The target is 2'-deoxynucleoside 5'-phosphate N-hydrolase 1 from the TACK group: MAAKVYLAVPIIGGRDLESAREIAQVIECLGHQVISSWVLAPDPGWSLSAKDVYIRDTEAIKRCDILMAEVSVPSHGVGMEIMLAHVLNKRIFCLHRPFTNISRLILGMPGVEIVEYRSSTDLKEKLRHLL

The starting design is an 83-residue minibinder: MEREIAAVQREIEELVPILVRSEHPFIRMNARAALRRARKEQALARRPGISEEDQEDLLNAMRRHLKFARVLLELEQKRRAAQ

The predicted pose of the binder on its target:
Amino acid sequence: MAAKVYLAVPIIGGRDLESAREIAQVIECLGHQVISSWVLAPDPGWSLSAKDVYIRDTEAIKRCDILMAEVSVPSHGVGMEIMLAHVLNKRIFCLHRPFTNISRLILGMPGVEIVEYRSSTDLKEKLRHLL
Amino acid sequence: MEREIAAVQREIEELVPILVRSEHPFIRMNARAALRRARKEQALARRPGISEEDQEDLLNAMRRHLKFARVLLELEQKRRAAQ
């Protein structure tokens, strides 16, 4: 059964649009849907008010089955989204590249699934076994 | 591999000065971040004992930053044309 996946990635600083698109392609190849589509667009909603961003993002997290976060670089927004998903008892994957340090708060979260990946191919193989 | 890494870094460093002059703060912030990440990845790729596979992964990360910098340039050009 296809899951609704909220892909959480840094937007304000440290954005890596091509990485987000590669991860989304992996999720879709495995038969699931990325519902946070704005993270894949060059303009993720720069004209939206801060209140509208908060509502859009939090409402999508409420609707998701899985939150999948890229945590290779620090992001306030990604951290807040992970915690909201945790409080809502969503299944959470935290993905990171080699050579990155992950917040101890994330590493200590009960039930979080941490996935180190080298490439989109590597990620696909690892997620195939977990999803 | 070193020639390819240096070439990608040079291209990023050529684009970033254009982008940091943007009036759009997110274009400026993300251009600076792309440069910082590329410099870190270049430094990691030069570490003694690093494998060819790790160097390839770091080069590909740098290529993603270059692709994104080019997207930022297109956004900036569209913004300027609309003014």

The site consists mostly of target loops. On the binder's second helix, N30 hydrogen-bonds to the backbone of target I12 and R15, and R37 to that of target G14. Nearby, binder H24, F26 and M29 cover target I12 and W46. The third helix runs from target F99 and R118, past D16 and E18, to P42. All structures and outcomes here are computed, so read each effect on binding as a prediction rather than a measurement.

The first candidate carries N30→W + V71→A + L75→Q, and its predicted binding is greatly weakened relative to the starting design. No reliable complex emerges. Tryptophan cannot reproduce the hydrogen bonds of the compact N30 amide, and the other two changes shrink or polarize the binder's nonpolar patch against target P42. Any of the three could be responsible.

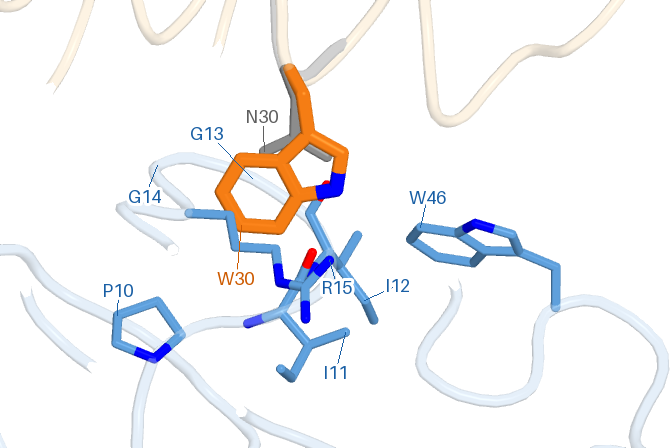
N30→W is overlaid on the earlier pose beside target P10 to R15 and W46, with the old side chain gray, the new one orange and target residues blue. Only one of the repeated predictions is pictured each time, with dashes for its possible hydrogen bonds; the text counts only contacts that most of the models share.

With D57→Y, affinity will probably increase. On the third helix, the aspartate forms a salt bridge with target R118. Tyrosine gives up that charge pairing but lies against target R97, P98, F99 and R118, while binder L58 also reaches F99. A broad ring plausibly suits the proline, aromatic and arginine surfaces here. This candidate becomes the running best.

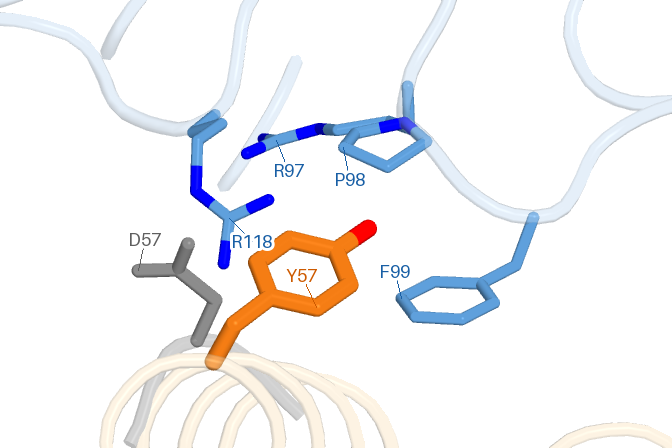
D57→Y is shown with target R97, P98, F99 and R118.

Compared with the running best, L58→I + R64→N + L75→Q produces much looser predicted binding. The binder can no longer be placed with confidence. Three contacts of the third helix are altered at once: L58 with target F99, L75 with target P42, and the R64 salt bridge to target D16, which neutral asparagine cannot form. Their effects cannot be separated.

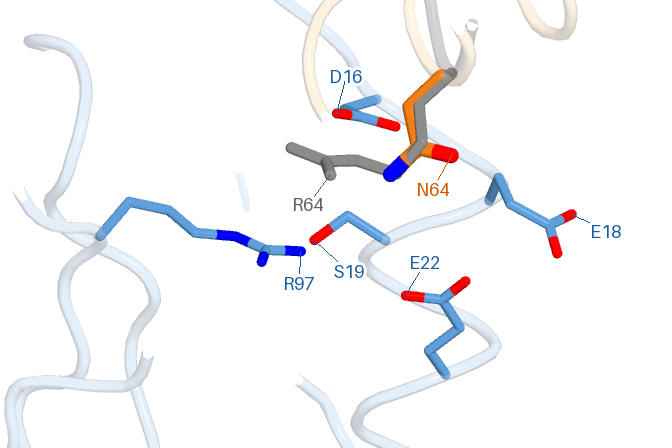
R64→N is shown with target D16, E18, S19, E22 and R97.

The binder with F26→H is predicted to fall far short of the running best. In that design, F26 on the second helix rests against target R15 and W46; with histidine, the bound arrangement is uncertain. A smaller, more polar ring may pack less well in this particular sequence.

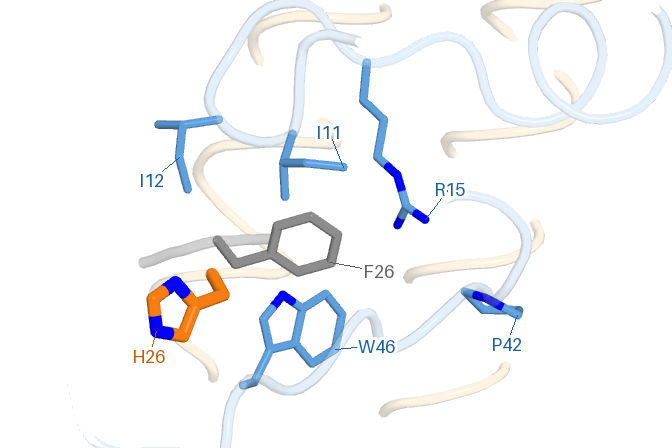
F26→H is shown with target I11, I12, R15, P42 and W46.

The computed effect of F26→Q is strongly unfavorable. Again there is no dependable complex to inspect. A flexible amide replaces the flat ring beside target W46, which suggests that aromatic packing is useful here.

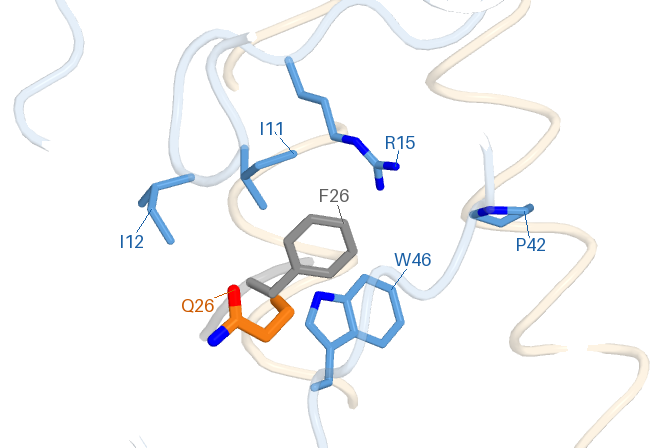
F26→Q appears among target I11, I12, R15, P42 and W46.

For N30→E, the prediction against this target is very unfavorable. In the running best, binder N30 hydrogen-bonds to the backbone of target I11, I12, G14 and R15. Asparagine both donates and accepts hydrogen bonds, whereas the longer, charged glutamate only accepts them. That mismatch may be why the binder finds no clear placement.

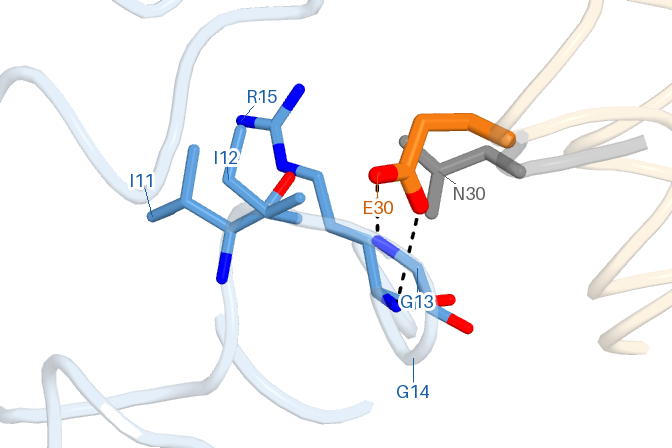
N30→E is shown beside the target loop from I11 to R15.

With F26→G + M29→S + L58→I, modeled binding is sharply weakened. Binder position 26 loses the ring that meets target R15 and W46, position 29 loses much of its reach toward target I12, and position 58 changes shape beside target F99. Glycine also tends to destabilize helices. The resulting complex is uncertain, and no single change can be blamed.

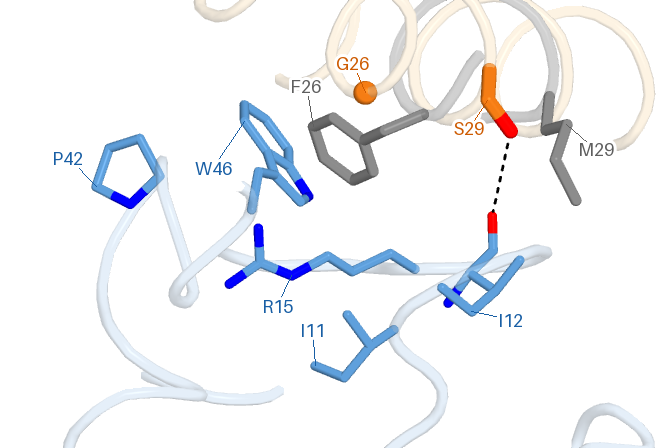
F26→G + M29→S is shown with target I11, I12, R15, P42 and W46.

After F68→I, affinity will probably decrease. Phenylalanine on the third helix touches target R15 and L17, while isoleucine touches D16 instead. Binder N30 gains target G13, but binder H24 loses target W46, Y57 loses target R97, and R37 loses its hydrogen bond to target G14. The shorter side chain, branched close to the backbone, seems to shift how the whole binder sits.

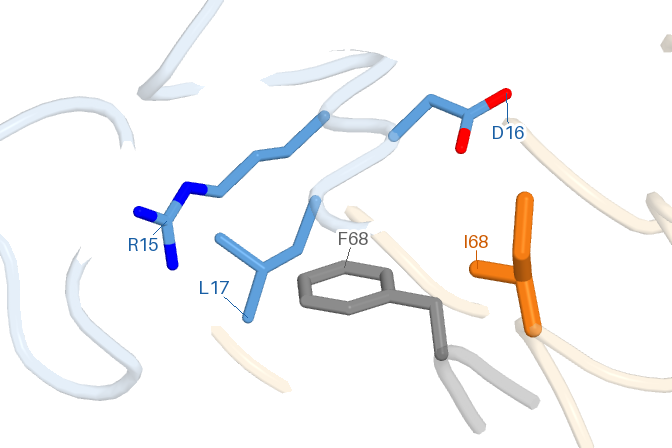
F68→I is shown with target R15, D16 and L17.

Y57→R produces far looser predicted binding than the running best. The ring that spans target R97, P98, F99 and R118 is gone, and no trustworthy arrangement takes its place. Adding a positive charge near two target arginines probably compounds the lost packing.

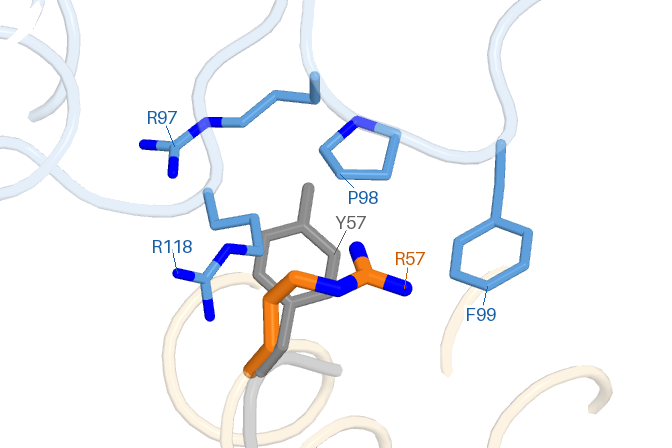
Y57→R appears beside target R97, P98, F99 and R118.

The binder with R37→P is expected to underperform the running best by a wide margin. The arginine hydrogen-bonds to the backbone of target G14 and leans on target V73. Proline lacks that reach, donates no hydrogen bond and may kink the second helix, which could explain why the binder has no well-defined position on the target.

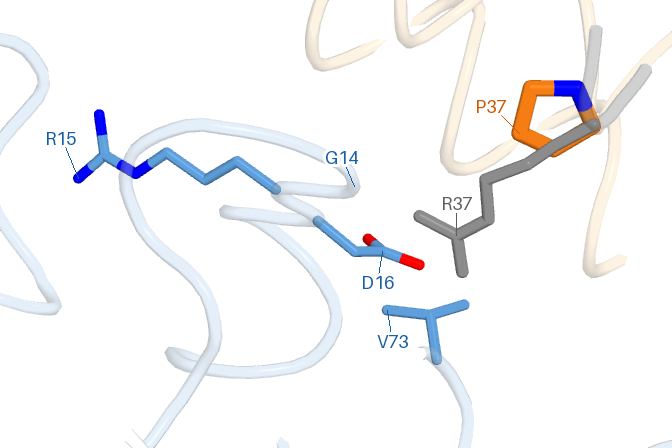
R37→P is shown with target G14, R15, D16 and V73.

The modeled effect of D54→F is highly unfavorable. Binder D54, on the third helix, touches target F99 and forms a salt bridge with target R118; the phenylalanine candidate yields no reliable complex. Although a ring replaces aspartate successfully one turn away, the charge pairing appears to matter here.

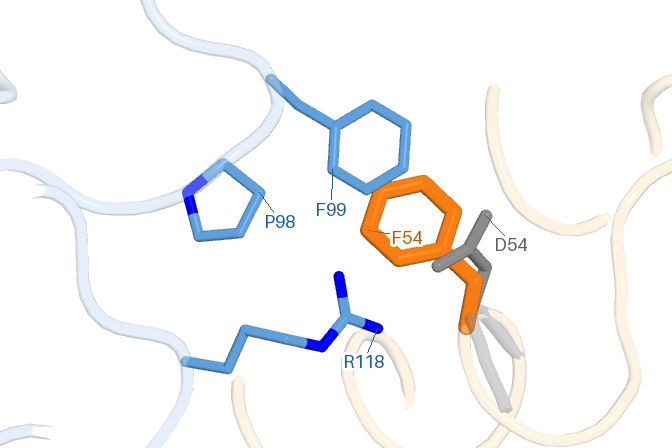
D54→F is overlaid on the earlier pose near target P98, F99 and R118.

L75→E comes out strongly unfavorable for predicted binding. Leucine on the third helix rests on target P42, whereas glutamate makes no lasting contact. Binder N30 gains packing with target R15, but packing is lost between binder Y57, R64 and K67 and target R97, D16 and E18, respectively. A charge is a poor partner for proline's nonpolar ring, and releasing this end may loosen the rest of the helix.

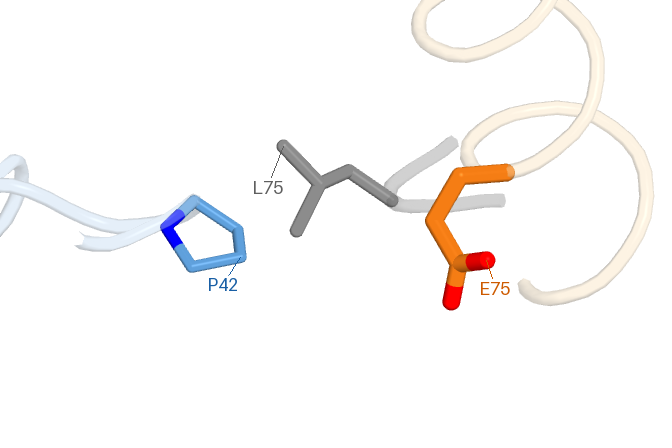
L75→E is shown with target P42.

With M29→N, predicted binding improves relative to the running best. Methionine on the second helix lies against target I12. Asparagine only grazes target I12 and G13, but neighboring binder N30 now packs against G13. The shorter side chain may let the target loop settle closer. This candidate, carrying D57→Y + M29→N, becomes the running best.

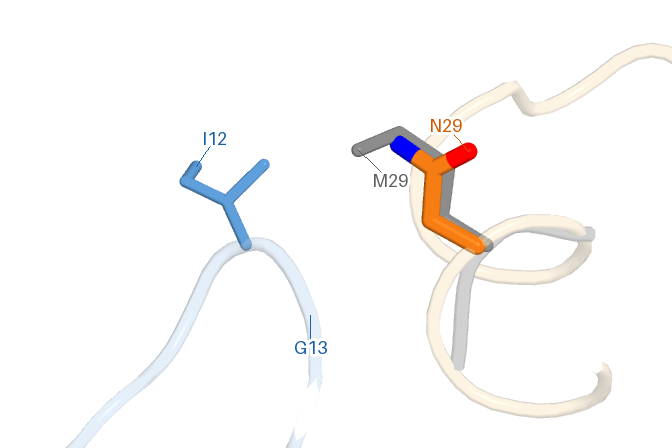
M29→N is shown with target I12 and G13.

When F26→H is made in this new background, affinity will probably drop steeply. Here phenylalanine contacts target I12 and W46, and histidine keeps only W46. Binder H65 gains a hydrogen bond to target D16, but K67 loses its packing and salt bridge with target E18, and V71 leaves target P42. Those losses apparently outweigh the new bond.

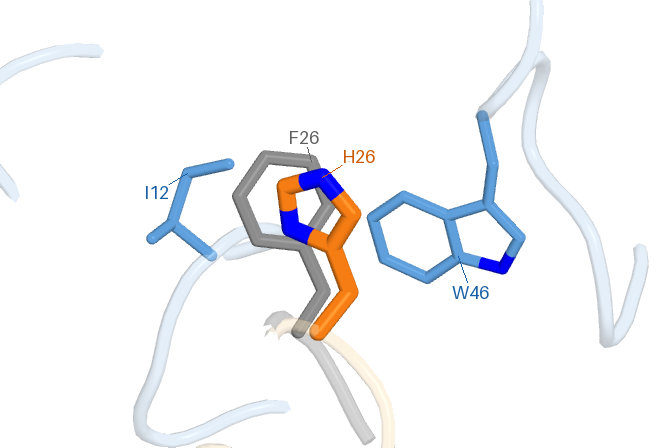
F26→H is shown with target I12 and W46.

K67→Y produces looser modeled binding than the running best. Lysine on the third helix forms a salt bridge with target E18. Tyrosine still touches E18 and adds a hydrogen bond to target R21, but this seems insufficient to repay the lost charge pairing.

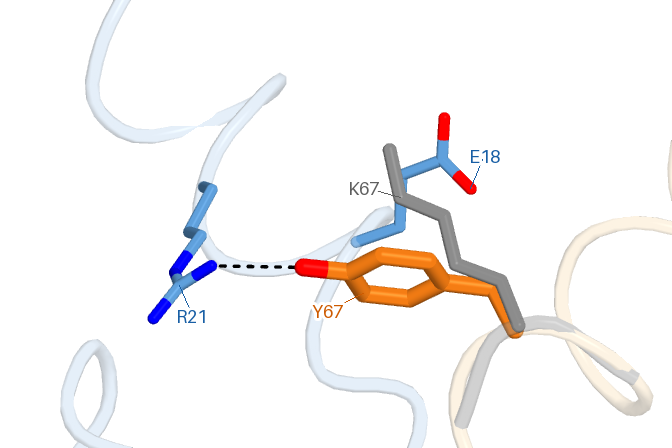
K67→Y is shown with target E18 and R21.

The binder with Y57→W is predicted to trail far behind the running best. Tryptophan keeps the contacts with target R97, P98, F99 and R118, and even adds a hydrogen bond to the R118 backbone. The contacts do not explain this result.

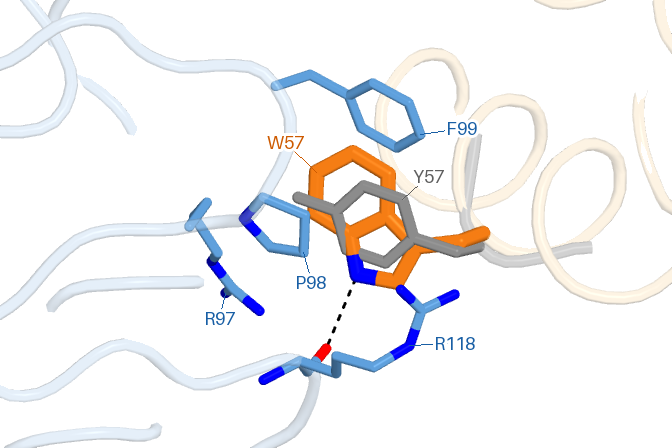
Y57→W is shown with target R97, P98, F99 and R118.

The computed effect of F26→H + F68→L + L73→Y is favorable, and this candidate becomes the running best. Histidine now retains both target I12 and W46. Binder L68 keeps target R15 but loses L17, and binder position 73 has no persistent target contact before or after. Elsewhere, binder R64 gains a hydrogen bond to target S19 and packing against target R97. Since F26→H alone does poorly in the same background, one or both third-helix changes presumably help accommodate it, though their contributions are not isolated. A change that fails alone can thus belong to a successful combination.

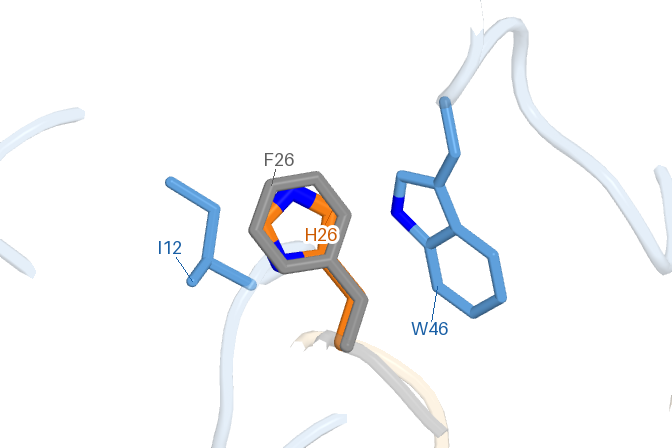
F26→H appears beside target I12 and W46.

The overall best design carries F26→H + M29→N + D57→Y + F68→L + L73→Y. It is predicted to bind far better than the start, with a confidently modeled interface.

Its sequence is: MEREIAAVQREIEELVPILVRSEHPHIRNNARAALRRARKEQALARRPGISEEDQEYLLNAMRRHLKLARVLYELEQKRRAAQ

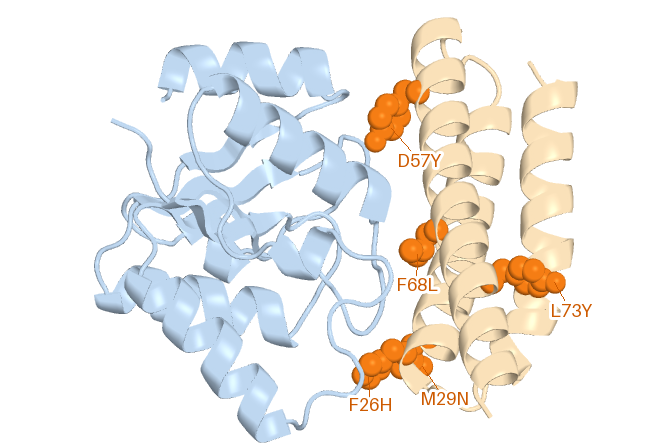
The final complex shows the target in pale blue and the binder in pale orange, with side chains that differ from the start as orange spheres.

Against this target, the predictions favor a second helix that grips the backbone of the target's I11 to R15 loop through asparagine at binder position 30 and arginine at 37, with asparagine preferred to methionine at 29. Binder position 26 calls for a ring against target I12 and W46: phenylalanine, or histidine when accompanied by binder L68 and Y73. On the third helix, the predictions favor tyrosine specifically at 57, against target R97 to F99 and R118. They also favor keeping the salt bridges from binder D54, R64 and K67 to target R118, D16 and E18, and nonpolar V71 and L75 over target P42, although positions 64 and 71 are tested only in combinations. In the binder, they argue against glutamine at 26, glutamate at 30 or 75, proline at 37, arginine or tryptophan at 57, isoleucine at 68, and trading the charges at 54 or 67 for aromatic rings.